Nanobody substitutions against a Paraburkholderia LysR-type protein

The target is an HTH LysR-type domain-containing protein from an unclassified Paraburkholderia, possibly just one domain of it.

Target sequence: MNFKHLYYFWMAARTGGMIHAGQRIHITPQTLSGQIKVLEARLGCQLFERAGRNVQLTEAGRLAAGYAEEIFLLGEELEGALKRYANASTDEGMRAR

Starting nanobody, numbered sequentially rather than by an antibody scheme: EVQLVESGGGLVQPGGSLRLSCAASGSISSINAKAWYRQAPGKGRELVAGIYRLGTTKYADSVKGRFTISRDNAKNTLYLQMNSLRPEDTAVYYCAFSRGTILSGDSIDYWGQGTLVTVSS

All structures and binding outcomes here are computed predictions, not measurements.

Candidate 1. With G55T installed, the binder is predicted to be far inferior to the starting design, our first template. Gly55 in CDR2 makes a backbone hydrogen bond to the target's Glu70, but with threonine there, no reliable complex emerges. This spot may need glycine's small size or backbone freedom.

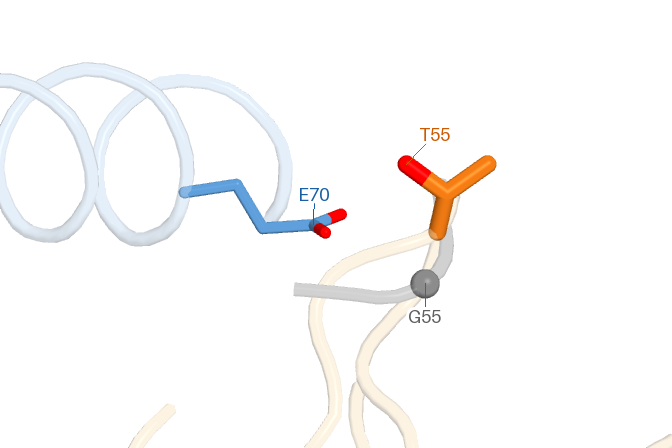
G55T near Glu70, with the old side chain in gray, the new one in orange and target residues in blue. Throughout, dashed lines are the polar contacts of just the one model drawn; some don't hold up in repeat predictions, and the text doesn't count them.

Candidate 2. If L103R is engineered into the template, the target is expected to find it a looser partner. Leu103 in CDR3 rests against target Glu69. Arginine keeps that contact but brings a positive charge close to target Arg14, a plausible source of repulsion. The binder's Arg99 also loses its packing against target Arg62. Leucine stays.

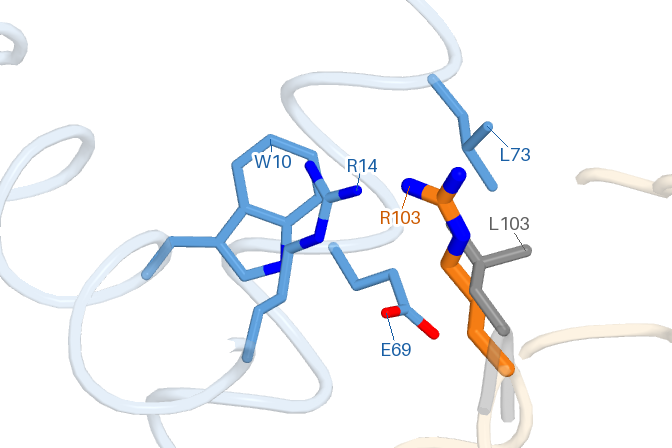
L103R with target Trp10, Arg14, Glu69 and Leu73.

Candidate 3. The predicted effect of S104D is favorable for binding. Ser104 in CDR3 has no steady contact, whereas aspartate forms a salt bridge with target Arg14, and the binder's Leu103 gains a backbone hydrogen bond to target Glu69. These gains apparently outweigh placing the new negative charge near Glu69. This candidate becomes the template.

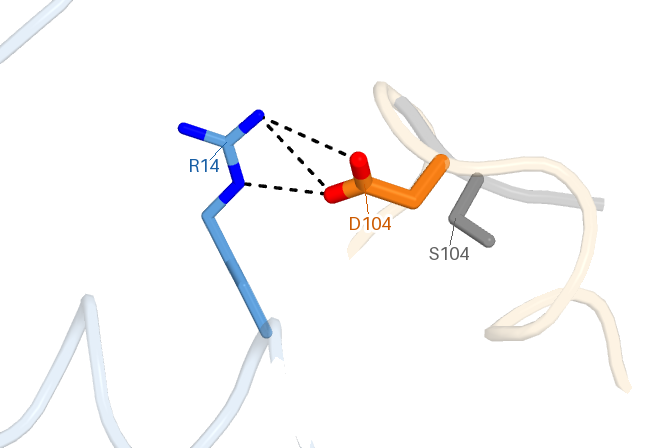
S104D with target Arg14.

Candidate 4. With Y52T + R99D + L103S installed, the modelled binder is much inferior and is set aside. In the template, Tyr52 in CDR2 hydrogen-bonds to target Glu69 and lies against Glu69, Glu70 and Leu73. In CDR3, Arg99 meets target Arg62 and Leu103 meets Glu69. Aspartate might seem a natural partner for Arg62, but the candidate has no dependable placement, and the three effects cannot be separated.

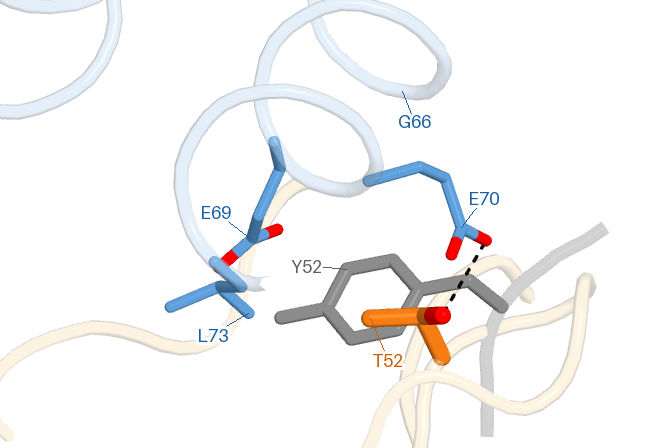
Y52T with target Gly66, Glu69, Glu70 and Leu73.

Candidate 5. The target is predicted to find Y52N + G100Q + L103Y a far looser partner, so the template stands. The binder gives up the Tyr52 ring, enlarges Leu103 and adds a side chain at Gly100 in CDR3, which only grazes target Arg62 and Gly66. No convincing binding mode remains. Lost packing and new crowding are both possible causes.

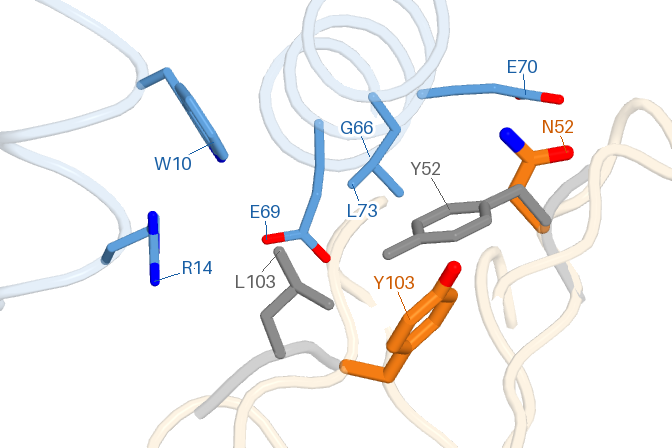
Y52N and L103Y laid onto the earlier design's pose, with target Trp10, Arg14, Gly66, Glu69, Glu70 and Leu73.

Candidate 6. For Y52A, the computed effect on binding is strongly unfavorable, and the substitution is dropped. Alanine has neither the hydroxyl to hydrogen-bond with target Glu69 nor the ring to cover Glu70 and Leu73, and the binder's position becomes uncertain. Because this change is made alone, it suggests that the present template leans heavily on Tyr52.

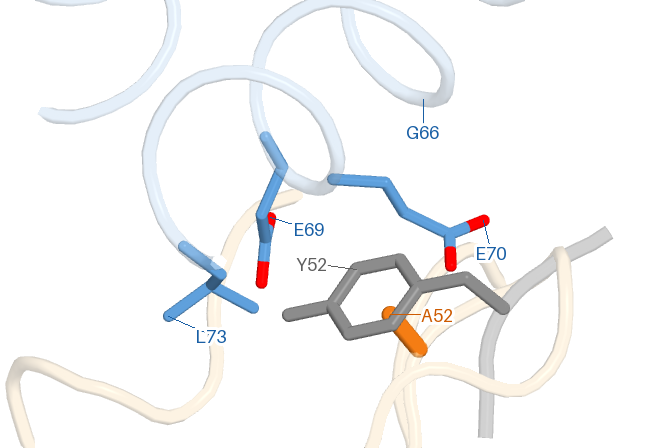
Y52A with target Gly66, Glu69, Glu70 and Leu73.

Candidate 7. With S107R installed, the binder is predicted to be superior. Ser107 in CDR3 makes no lasting contact, but the longer arginine reaches target Arg14 and lies against it, and the binder's Asp104 now nestles against Arg14 too. Arginines can stack despite their like charges, and the nearby aspartate may ease the repulsion. This is the new template.

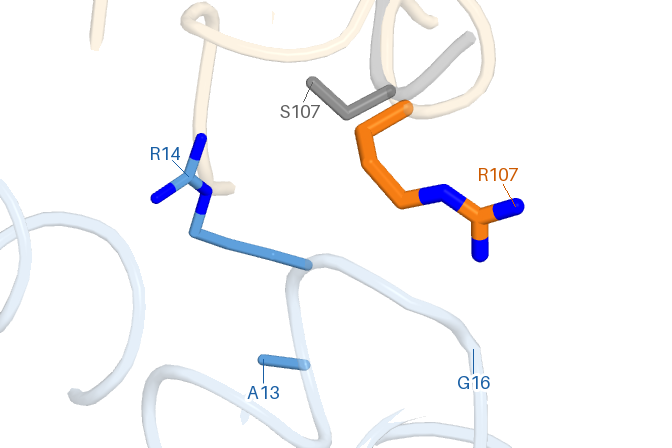
S107R with target Ala13, Arg14 and Gly16.

Candidate 8. Engineering Y52G into the template gives what is expected to be a much looser partner. Glycine merely brushes target Glu70, and the tyrosine's hydrogen bond and ring contacts are gone. The binder's Arg53 gains a backbone hydrogen bond to Glu70 and its Thr56 reaches target Leu73, but Asn32 in CDR1 loses its contact with target Leu63. The gains apparently fall short, and the template is unchanged.

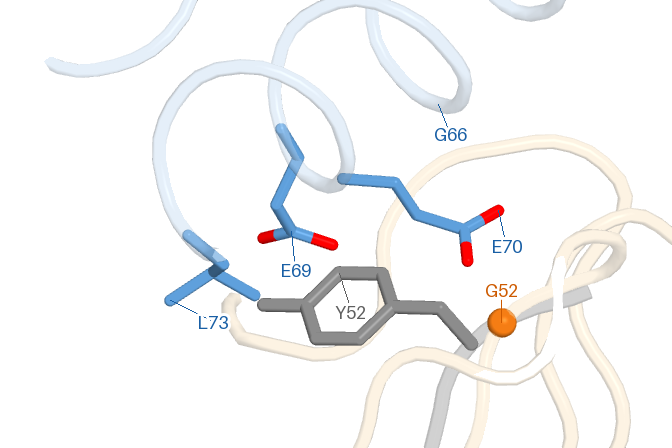
Y52G with target Gly66, Glu69, Glu70 and Leu73.

Candidate 9. The modelled effect of N32K + Y52Q + D109V is highly unfavorable, and none is kept. In the template, Asn32 hydrogen-bonds to the backbone of target Arg62 and touches Leu63, while Asp109 in CDR3 forms a salt bridge with Arg62. Valine cannot make that bridge, lysine may be repelled by Arg62, and the Tyr52 ring is removed as well. No credible complex is available to distinguish these causes.

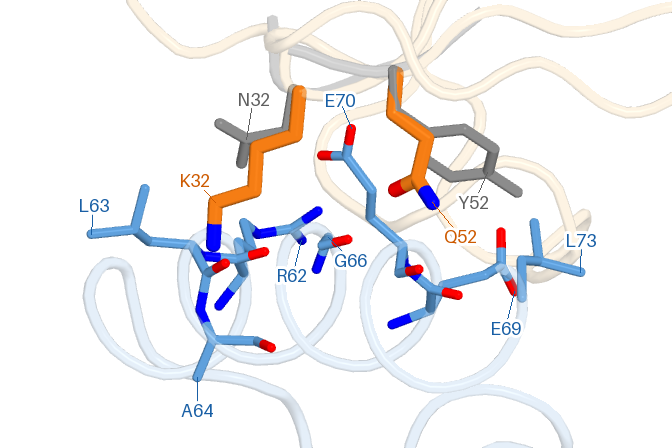
Y52Q and N32K laid onto the earlier design's pose, with target Arg62, Leu63, Gly66, Glu69, Glu70 and Leu73.

Candidate 10. With Y52K + L54H + G55R installed, the binder is expected to be far inferior, and the template stands. All three sit in CDR2, where Leu54 rests on target Tyr67 and Glu70. Positive side chains look suited to the target's glutamates, yet the binder finds no settled position. Charge may not compensate for shape here, especially as replacing Tyr52 or Gly55 alone has already been costly.

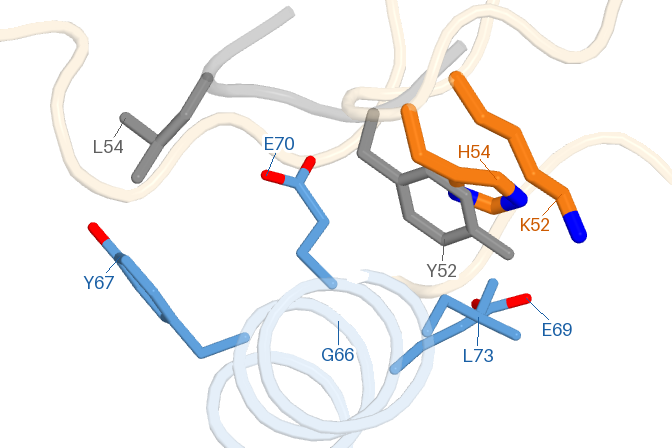
Y52K and L54H with target Gly66, Tyr67, Glu69, Glu70 and Leu73.

Candidate 11. If N32Q + Y52G + L54Q is engineered in, the target is predicted to find the binder a tighter partner. Gln54 keeps leucine's packing against target Tyr67 and Glu70 and the backbone bond to Glu70, while its amide adds a hydrogen bond to Tyr67. Gln32 still touches target Leu63, though the bond to the Arg62 backbone is gone, and Gly52 only skims Glu70.

Elsewhere, the binder's Lys58 gains a salt bridge with target Glu76, and its Arg53 trades contact with Tyr67 for a backbone bond to Glu70. Its Leu103 reaches target Trp10 but loses the backbone bond to Glu69, and its Asp104 is no longer close to Glu69. Since Y52G alone was a large predicted loss, one or both glutamines seem to change what position 52 needs, perhaps by letting CDR2 settle differently. All three enter the template together.

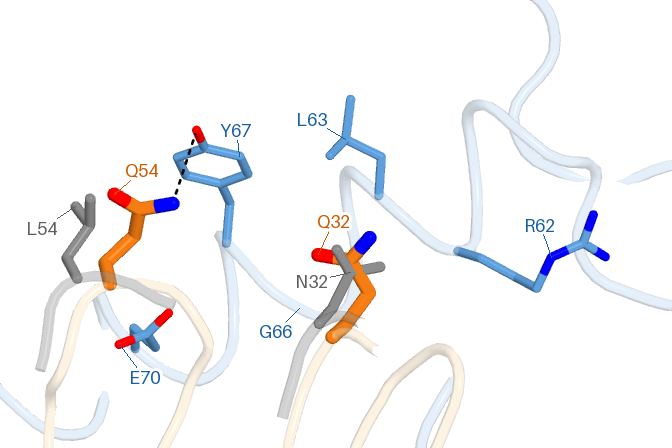
L54Q and N32Q with target Arg62, Leu63, Gly66, Tyr67 and Glu70.

Candidate 12. For T56L + I102Y + L103A, the predicted effect is strongly unfavorable, and the template is retained. In CDR2, Leu56 still contacts target Glu70 and Leu74 but lacks threonine's side-chain hydrogen bond to Glu70. In CDR3, Tyr102 adds packing against target Glu69, while Ala103 exchanges leucine's contacts with Trp10, Arg14 and Glu69 for a backbone bond to Glu69. The binder also loses its Lys58 bridge to Glu76 and its Thr101 contact with Arg14, although Asp109 pairs with target Arg62. The losses probably dominate, but no single substitution can be blamed.

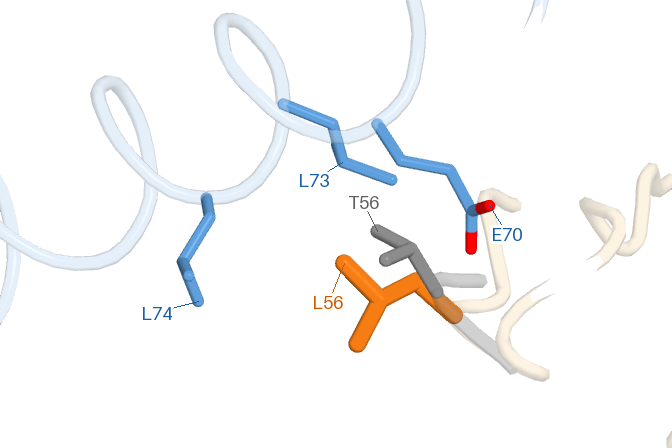
T56L with target Glu70, Leu73 and Leu74.

Candidate 13. With Q32L installed, the binder is computed to be much inferior. Gln32 lies against target Leu63, so a hydrophobic replacement seems reasonable, yet the complex can no longer be modelled with confidence. That contact does not explain the result, though the position may prefer a polar amide. Glutamine stays.

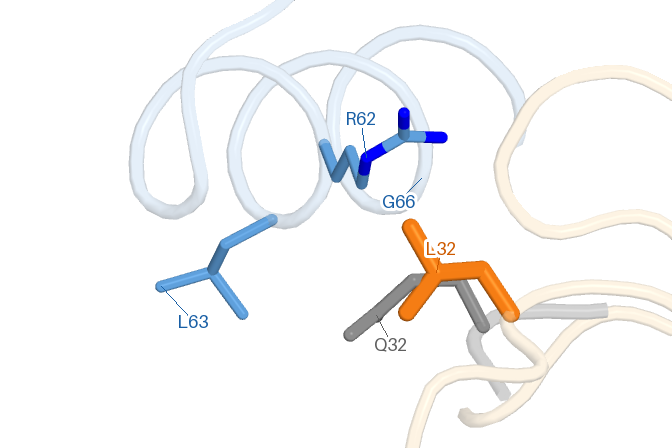
Q32L with target Arg62, Leu63 and Gly66.

Candidate 14. A binder carrying D104G is expected to be a far looser partner. Glycine gives up both the salt bridge and the packing with target Arg14, and the binder's Thr101 loses Arg14 too. New bridges from binder Arg99 to target Glu59 and from Asp109 to target Arg62, plus a backbone bond from Leu103 to target Glu69, do not make up for this. As in candidate 3, pairing with Arg14 appears valuable, and Asp104 stays.

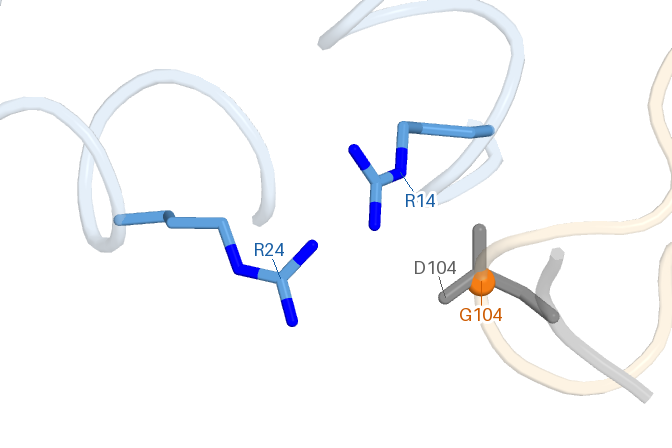
D104G with target Arg14 and Arg24.

Candidate 15. The computed effect of G100D is very unfavorable. The binder's Gly100 lightly touches target Arg62, Ala65 and Gly66. Aspartate could in principle pair with Arg62, but no trustworthy arrangement is found. There is probably too little room against the target helix, and glycine is kept.

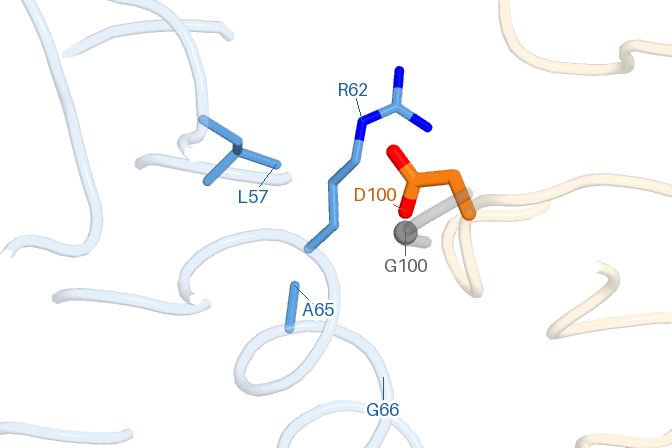
G100D with target Leu57, Arg62, Ala65 and Gly66.

Candidate 16. With T101L installed, the binder is predicted to be inferior. Leucine keeps this CDR3 position's contacts with target Arg14, Ala65 and Glu69 and adds Ala13, while the binder's Leu103 reaches target Leu73. Its Arg107 swaps packing against Arg14 for hydrogen bonds to the backbone of target Arg14 and Thr15, and its Lys58 loses the bridge to target Glu76. The extra bulk may shift the binder at a net cost, so threonine stays.

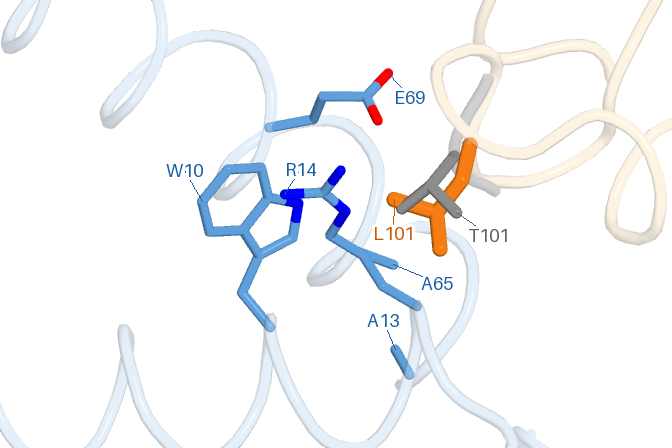
T101L with target Trp10, Ala13, Arg14, Ala65 and Glu69.

Candidate 17. The target is expected to find Q54N + I102K + D104L a much looser partner, and none is carried forward. The binder has no well-defined placement. Asparagine may be too short to keep Gln54's bond to target Tyr67, and lysine replaces Ile102, whose backbone bonds to target Glu69. Leucine cannot form the Asp104 bridge to target Arg14, a loss that candidate 14 suggests could be enough by itself.

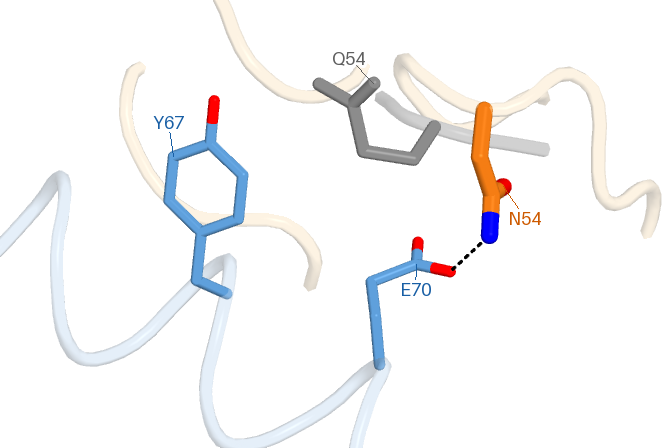
Q54N with target Tyr67 and Glu70.

Candidate 18. For Q32V, the predicted effect is strongly unfavorable, and the template holds. Valine replaces the binder's glutamine beside target Leu63 and, like leucine, yields no reliable complex. Two branched hydrophobic residues of different sizes now fare alike, hinting that polarity or shape matters here.

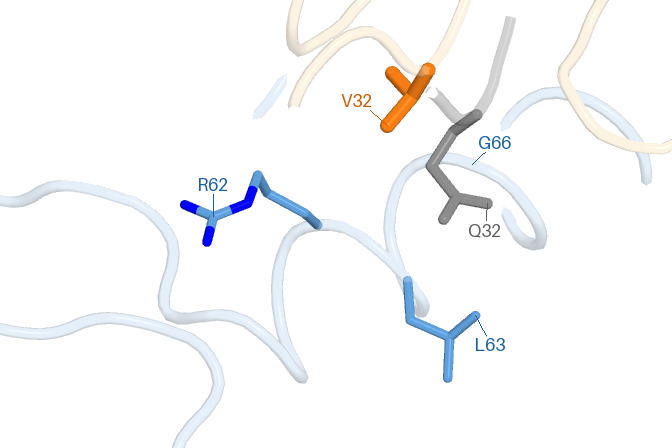
Q32V with target Arg62, Leu63 and Gly66.

Candidate 19. With G100S installed, the modelled binder is far inferior and is not adopted. Even this small side chain near target Arg62, Ala65 and Gly66 leaves the docking unresolved. Together with the aspartate result, this suggests a very tight fit or a loop conformation that requires glycine.

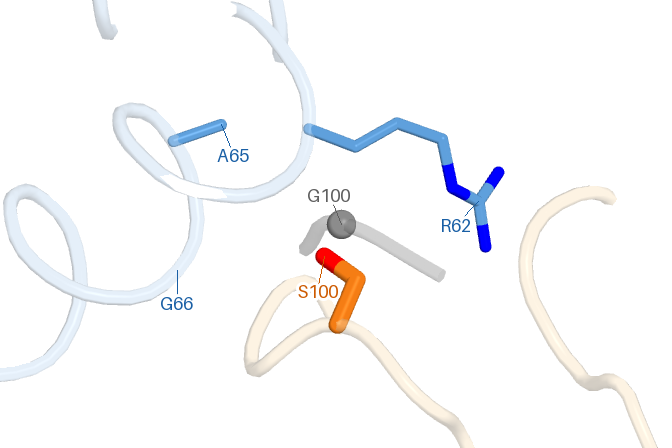
G100S with target Arg62, Ala65 and Gly66.

The best design overall is candidate 11, which carries N32Q + Y52G + L54Q + S104D + S107R. It is predicted to bind far better than the starting nanobody, and its interface is modelled with confidence.

Final sequence: EVQLVESGGGLVQPGGSLRLSCAASGSISSIQAKAWYRQAPGKGRELVAGIGRQGTTKYADSVKGRFTISRDNAKNTLYLQMNSLRPEDTAVYYCAFSRGTILDGDRIDYWGQGTLVTVSS

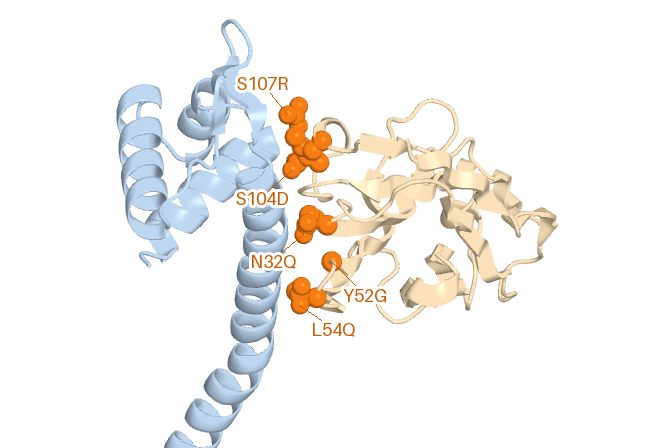
The final complex, with the target in pale blue, the binder in pale orange and side chains that differ from the start as orange spheres.

The predictions favor a binder that engages two neighboring parts of this largely helical surface. CDR2 surrounds target Glu70 with backbone hydrogen bonds from positions 53 to 56 and a side-chain bond from Thr56. Gln54 offers an amide to target Tyr67, and Lys58 spans target Leu73 and pairs with Glu76. CDR3 gathers around target Arg14 and Glu69, with a negative charge at 104, arginine at 107, a compact threonine at 101, a backbone bond from 102 and a hydrophobic leucine at 103 that reaches target Trp10. In CDR1, an amide side chain at 32 suits the site beside target Leu63.

The predictions argue against replacing the binder's Gly55 or Gly100, putting leucine or valine at 32, leucine at 101 or arginine at 103, and removing the charge at 104. Position 52 depends on its context: tyrosine is favored alongside Asn32 and Leu54, and glycine comes out ahead only when accompanied by Gln32 and Gln54.